The target is a P-II family nitrogen regulator from a Bacillota bacterium: MYLLVAVINHKEQLNPVLEKFLGIGIKGATILDSTGMGRTILDCEAPLVGGLRKLLLGQCRSHNATIFSVVESKEKVEEAIQAIESVTGDLNKTGIGIAFAVPLEFVKGFAG

The starting design is a 72-residue minibinder: SSERMRRKMEQLMALVKEFSDALNLIIMLEELYKKAKKAGDKKLAKMAKAEANKALAKSEGIKRKIAAVLKQ

Predicted structure:
Amino acid sequence: MYLLVAVINHKEQLNPVLEKFLGIGIKGATILDSTGMGRTILDCEAPLVGGLRKLLLGQCRSHNATIFSVVESKEKVEEAIQAIESVTGDLNKTGIGIAFAVPLEFVKGFAG
Amino acid sequence: SSERMRRKMEQLMALVKEFSDALNLIIMLEELYKKAKKAGDKKLAKMAKAEANKALAKSEGIKRKIAAVLKQ
Repeated sequence: MYLLVAVINHKEQLNPVLEKFLGIGIKGATILDSTGMGRTILDCEAPLVGGLRKLLLGQCRSHNATIFSVVESKEKVEEAIQAIESVTGDLNKTGIGIAFAVPLEFVKGFAG
Repeated sequence: SSERMRRKMEQLMALVKEFSDALNLIIMLEELYKKAKKAGDKKLAKMAKAEANKALAKSEGIKRKIAAVLKQ
């Protein structure tokens, strides 16, 4: 079993990705964005020159989403990454996003 | 060991957060760049583009750090 982690650069791509996940049998996913992490406009951390930081201050909002999903196999991870890339384009390109998976030693609460 | 796996997961989650923050900043700066160009504010457009390029390079560095942690 694997933990799939993906960062999708544009939140509008999230629903198309989740629809494709359902189409390949991935039904369990947790979605996290910056607002879901308790972020405020004052907590928008960026190493910017001071003039730009002030200009972006009231407009610091989450524009991306992070997906966490437990998947059964390496083959399913590969299918999920292909599904993500069918929406986002090549994840190896700059500024698109990232996806990776970590093997899990032990899982309780997984129904399949 | 389970402590090593815990430390690895903590590193990965911190890097994912940093990556998400860098991507968020890139989008905001690209929007600022477009607005500055439309307004004819060449100085602001140049600053926004330079900072977006820095954030992009940072995001690529974070990808490499994630890959390195995964190999541990």

The site combines a hydrophobic strand surface (target Val7, Phe68, Ile98, Phe100), a polar region (target Arg39, Arg61 to Asn64) and a leucine-rich helix (target Leu52, Leu55, Leu56). The binder covers it with two helices. All structures and outcomes here are computed, so they are plausible but untested. Each step makes substitutions in the template, the best binder design so far, and is compared with it.

Step 1 changes Met9 to Phe, Leu12 to Arg and Met13 to Phe, and the design is much less likely to bind, by the model. The original residues rest on target Val102, Phe100 and Phe68, respectively, while the variant cannot be placed reliably. Added bulk or a charge against this nonpolar surface could be responsible.

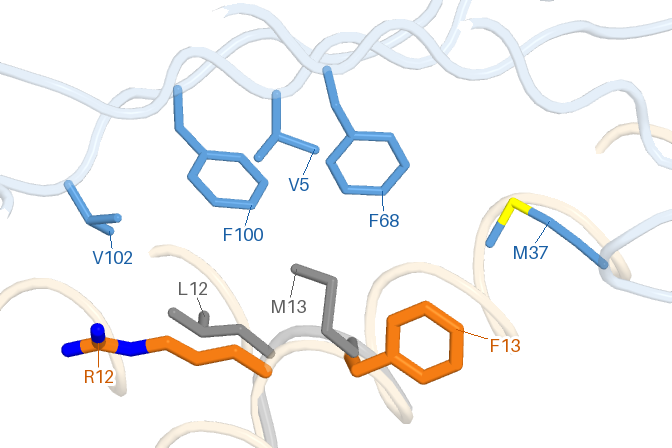
Met13 to Phe and Leu12 to Arg, with old side chains gray, new ones orange, and target residues, including Phe68, Phe100 and Val102, blue. Here and below, any dashes link polar atoms that lie close in one sampled model; a bond that most other predictions lack is treated as absent in the text.

In step 2, Phe19 to Tyr is predicted to be neutral. The ring still packs against target Val7, Gly97 and Ile98, and its hydroxyl hydrogen bonds to the Gly97 backbone. That bond may only repay the cost of removing the hydroxyl from water. Phe19 stays.

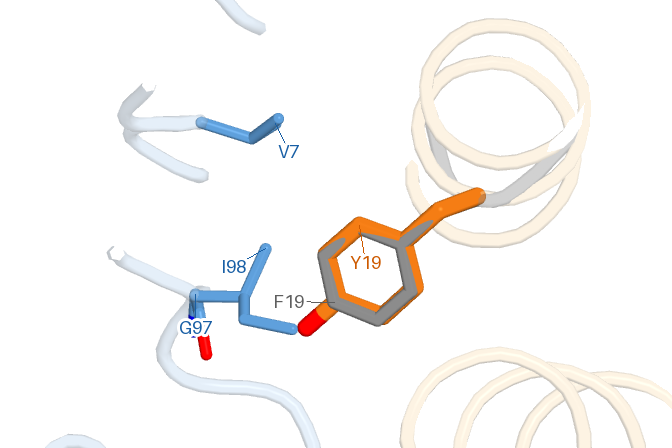
Phe19 to Tyr beside target Val7, Gly97 and Ile98.

Step 3, Ile66 to Tyr, is predicted to be strongly deleterious. Isoleucine on the second helix fits against target Ile98 and Phe100, whereas tyrosine leaves the binding geometry uncertain. The space is probably too tight for the ring.

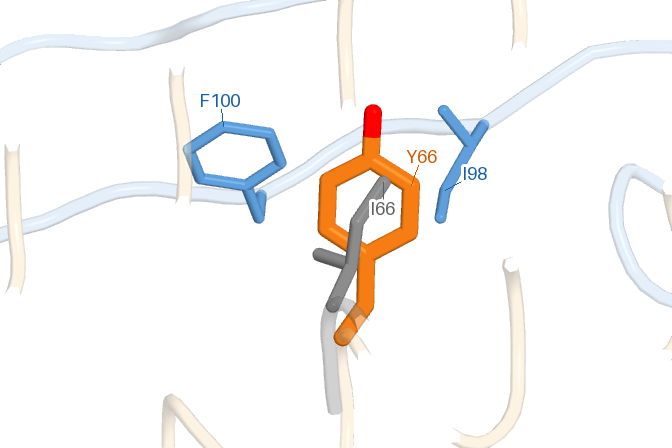
Ile66 to Tyr near target Ile98 and Phe100.

Step 4 combines Leu23 to Ile, Leu25 to Phe and Leu44 to His, leaving predicted affinity about the same. Ile23 keeps target Asn9 and trades Gly95 for Asn64, Phe25 only grazes the target, and His44 still meets target Leu55. Gains and losses elsewhere may cancel, and the template stands.

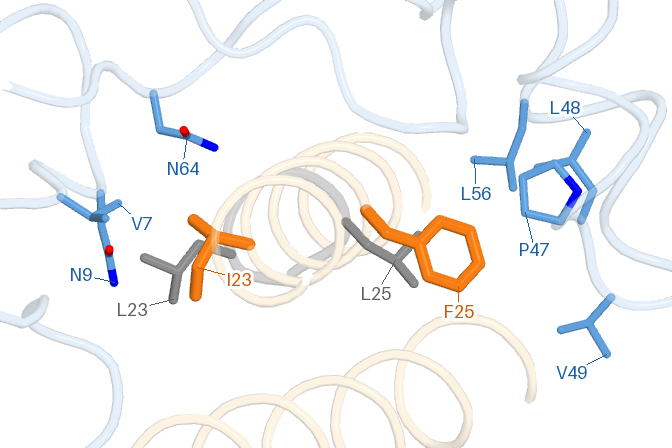
Leu23 to Ile and Leu25 to Phe, with target Asn9, Pro47, Leu48 and Asn64.

Leu23 to Ser and Asn24 to Tyr, in step 5, are predicted to be harmless but are not kept. Ser23 replaces packing with a hydrogen bond to target Asn9. Tyr24 spreads toward target Ser34, Arg39 and Leu42, keeping the asparagine's bond to the Arg61 backbone but not to His63. Binder Asp21 loses its salt bridge to target Arg39, which may offset the wider packing.

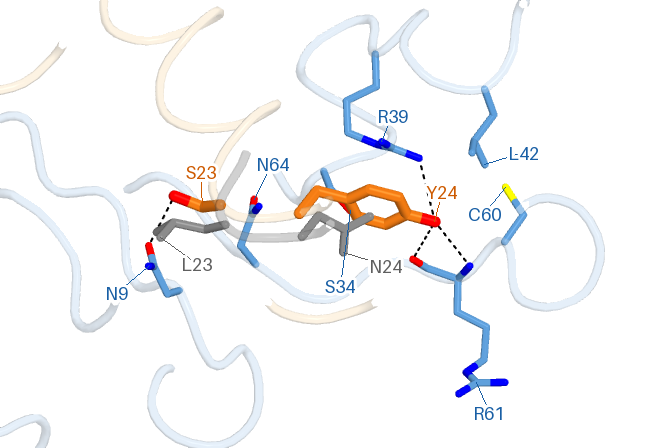
Asn24 to Tyr and Leu23 to Ser among target Asn9, Ser34, Arg39 and Arg61.

Step 6 introduces Phe19 to Trp, Asp21 to Gln and Lys58 to Asp, giving what is expected to be a far weaker binder. No dependable arrangement emerges. Tryptophan may overfill the space by target Val7 and Ile98, and glutamine lacks the charge to pair with target Arg39. Lys58 has no steady contact to lose, and none of the substitutions can be singled out.

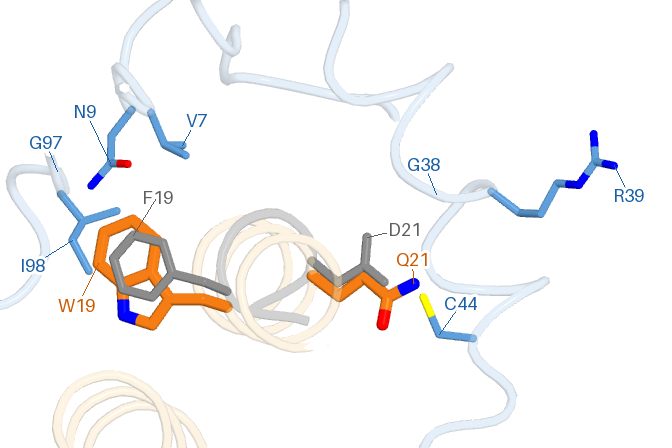
Phe19 to Trp and Asp21 to Gln near target Val7, Arg39 and Ile98.

With Leu25 to Lys and Leu29 to Met in step 7, predicted affinity hardly changes. Neither new residue touches the target steadily. Binder Leu32 takes over the contact of Leu29 with target Leu56, perhaps compensating. Both leucines are retained.

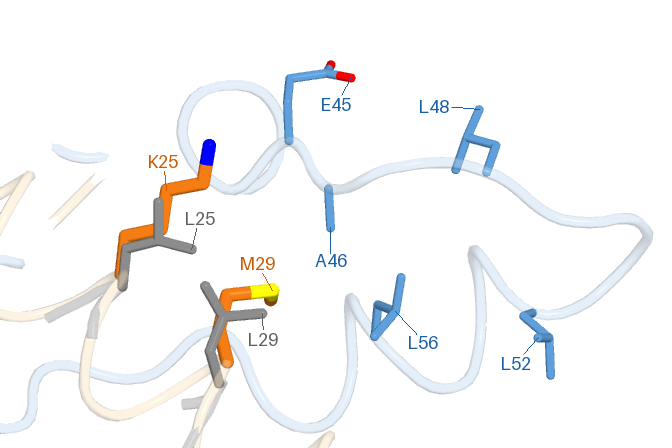
Leu25 to Lys and Leu29 to Met, with target Leu48, Leu52 and Leu56.

Step 8 makes Phe19 to Leu, Leu32 to Phe and Met47 to Thr, and predicted affinity is lower. Phe32 packs more extensively on the target's leucine-rich helix and Thr47 keeps the methionine's partners, but Leu19 no longer reaches target Gly97. Losing the ring at 19 is a plausible cause, though it is not tested alone.

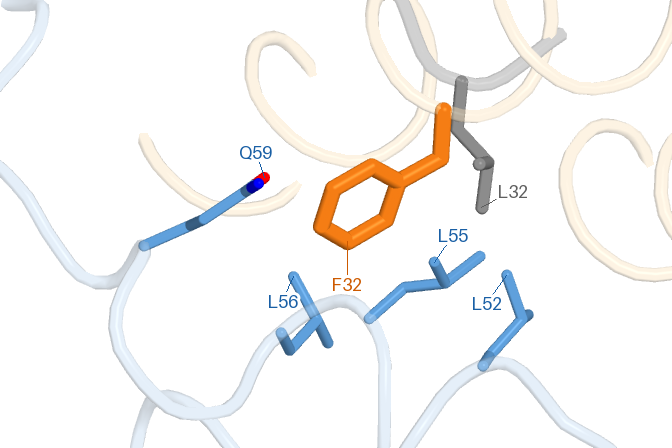
Leu32 to Phe against target Leu52, Leu55, Leu56 and Gln59.

Met5 to Arg, in step 9, is predicted to be beneficial. Methionine here, near the start of the first helix, has no steady partner, while arginine forms a salt bridge with target Glu105. The charge pair likely explains the gain, which comes despite binder Met9 leaving target Val102. Arg5 enters the template.

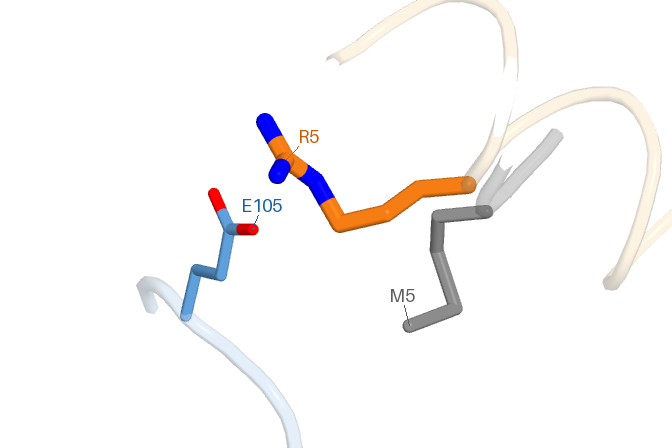
Met5 to Arg beside target Glu105.

Step 10 pairs Glu51 to Asp with Glu60 to His and is predicted to be very harmful. Asp51 keeps target Leu52 and adds Val49, His60 still lies on target Thr94, and binder Asn24 parts from target Ser62. These modest shifts do not explain so large a loss.

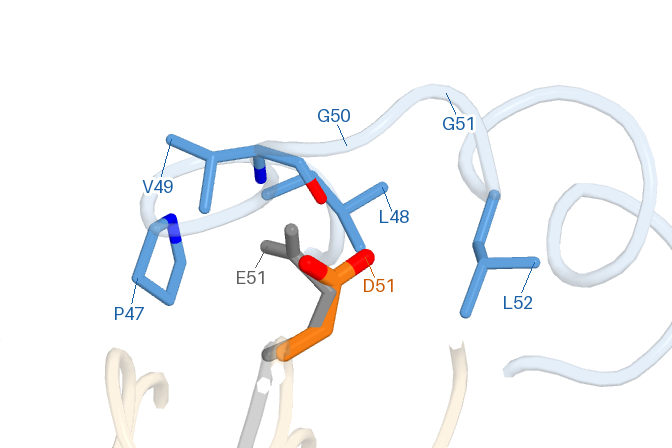
Glu51 to Asp near target Val49 and Leu52.

After Asn53 to Glu in step 11, the design is less likely to bind, by the model. Neither side chain on the second helix makes a lasting target contact, so the contacts offer no explanation.

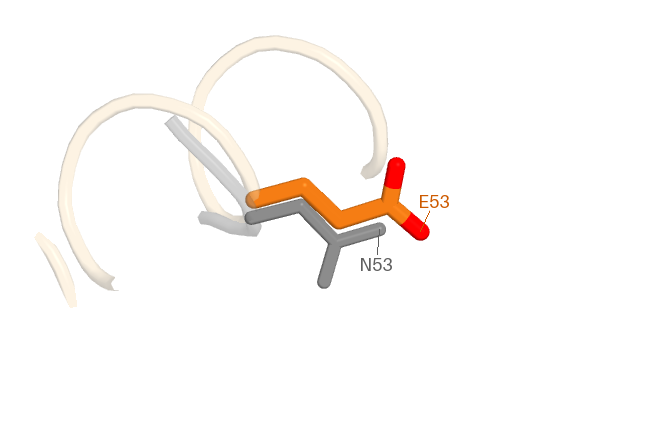
Asn53 to Glu, with no target residue close enough to draw.

Step 12 changes Asn24 to Asp, Met28 to Asp and Met47 to Lys, and the result is expected to be a stronger binder. Asn24 hydrogen bonds to the target backbone at Arg61 and His63. Asp24 instead bonds to Ser34, Asn64 and the backbone of His63 and Asn64, and forms a salt bridge with Arg39. A carboxylate seems well suited to this cluster of donors. Asp28 exchanges packing on target Cys60 and His63 for a hydrogen bond to His63 and contact with Gln59. Lys47 stays on target Leu52 and adds a bond to the Gly50 backbone. All three are carried forward, their separate effects unresolved.

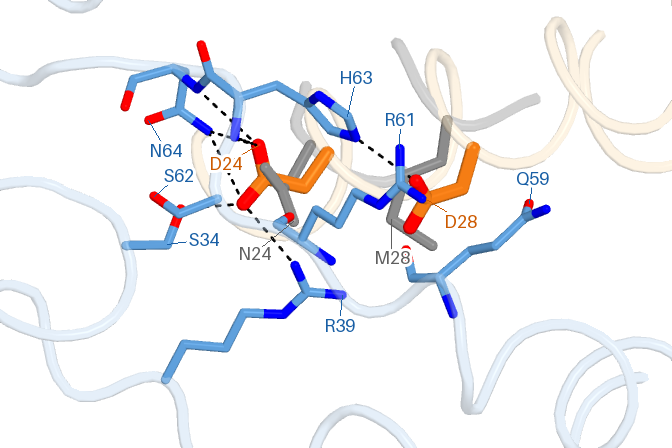
Asn24 to Asp and Met28 to Asp, with target Ser34, Arg39, His63 and Asn64.

Leu44 to Ile, Ala48 to Arg and Lys63 to Arg make up step 13, and predicted affinity falls sharply. Ile44 loses target Leu55, while Arg48 gains packing on target Leu52. Binder Lys63 bonds to the target backbone at Leu91 and Lys93 and packs on Ile98; arginine keeps Leu91 but gives up the others for Asn92 and Gly97. The Asp21 salt bridge to target Arg39 also disappears. Lost packing may matter, but the cause is not isolated.

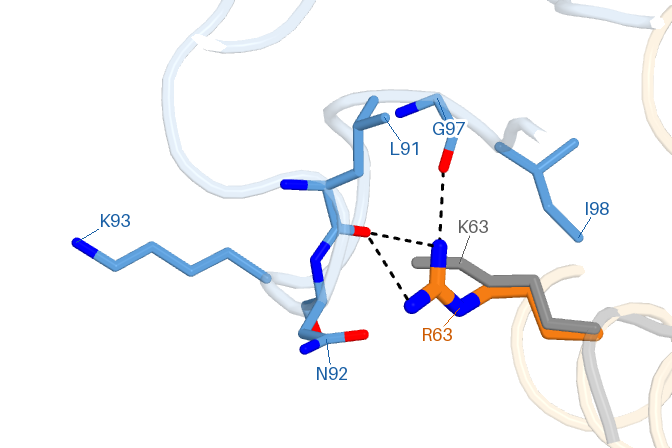
Lys63 to Arg beside target Leu91, Asn92, Lys93, Gly97 and Ile98.

In step 14, Ala57 to Ser is predicted to be neutral, as might be expected for a small change that has no steady target contact before or after. Ala57 remains.

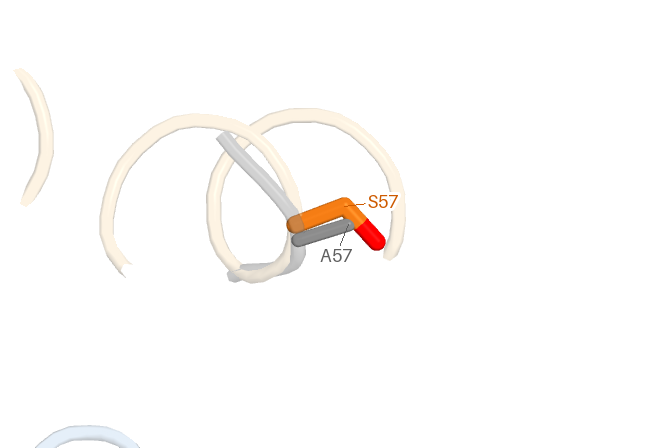
Ala57 to Ser, with no target residue near enough to show.

Step 15, Leu23 to Phe with Lys47 to Arg, is predicted to be helpful. Phe23 keeps target Gly95 but loses Asn9, and Arg47 keeps target Leu52 but loses the Gly50 bond. A flat ring may sit well against glycine, although the contacts alone do not account for the gain. Both substitutions join the template.

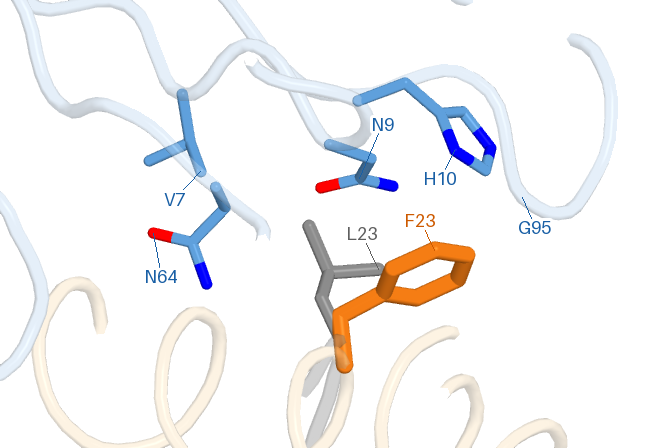
Leu23 to Phe near target Asn9 and Gly95.

Asp28 to Asn, in step 16, is expected to give a much weaker binder. Asparagine gives up the hydrogen bond to target His63 and turns to Cys60 and the Arg61 backbone. Binder Asp24 also stops packing on target His63, suggesting that the fit around this loop is disturbed.

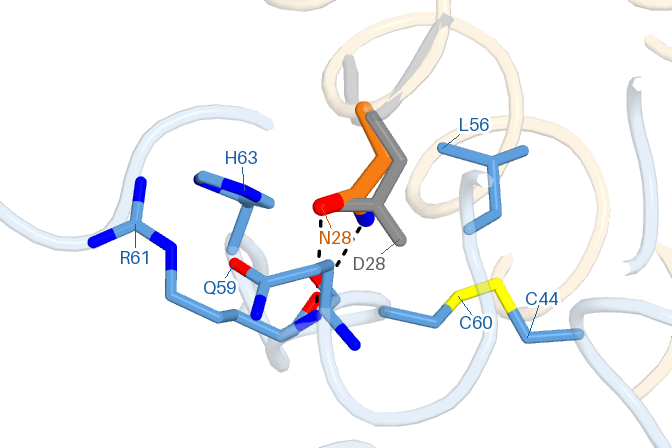
Asp28 to Asn, with target Cys60, Arg61 and His63.

Step 17, Asp28 to Met, is predicted to be harmless. Methionine replaces the hydrogen bond with packing on target Gln59 and His63, and binder Asp21 loses its salt bridge to target Arg39. Negative charge at 28 thus appears dispensable; what aspartate and methionine share, and asparagine lacks, is contact with target His63. Asp28 is retained.

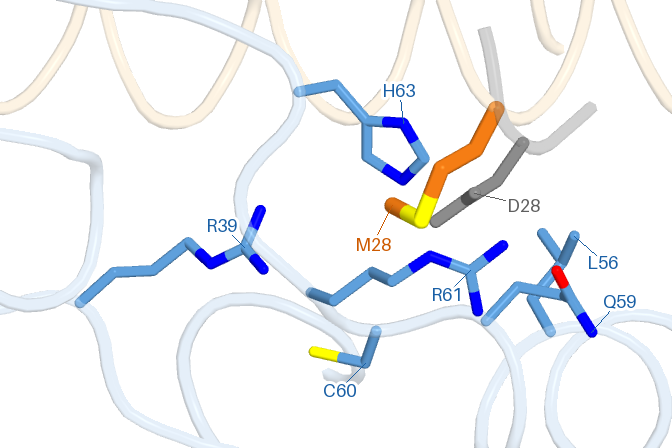
Asp28 to Met beside target Gln59 and His63.

The best design is that of step 15, with Arg5, Phe23, Asp24, Asp28 and Arg47. Its interface is modelled confidently, and its predicted affinity is far higher than at the start.

Its sequence is: SSERRRRKMEQLMALVKEFSDAFDLIIDLEELYKKAKKAGDKKLAKRAKAEANKALAKSEGIKRKIAAVLKQ

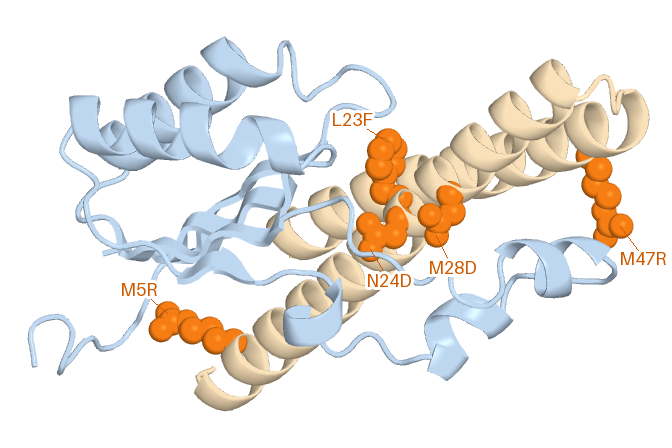
The final complex, with the target pale blue, the binder pale orange and side chains that differ from the start as orange spheres.

For this target, the predictions favor close-fitting nonpolar side chains over the strands: binder Met9, Leu12, Met13, Val16, Ile66 and Leu70, with Phe or Tyr at 19. In the polar region they favor Asp24, paired with target Arg39 and Asn64, and Asp or Met at 28, touching target His63. Arg5 supplies a positive partner for target Glu105, and Lys63 bridges the target backbone near Leu91 and Lys93. Phe23 on target Gly95 and Arg47 on target Leu52 are favored as a pair, while positions 25 and 29 appear tolerant. The clearest substitutions to avoid are Tyr at 66, Asn at 28 and Glu at 53. Added bulk or charge at 9, 12 and 13, Trp or Leu at 19, Arg at 63, and Asp51 with His60 are also suspect, though each is disfavored only in combination.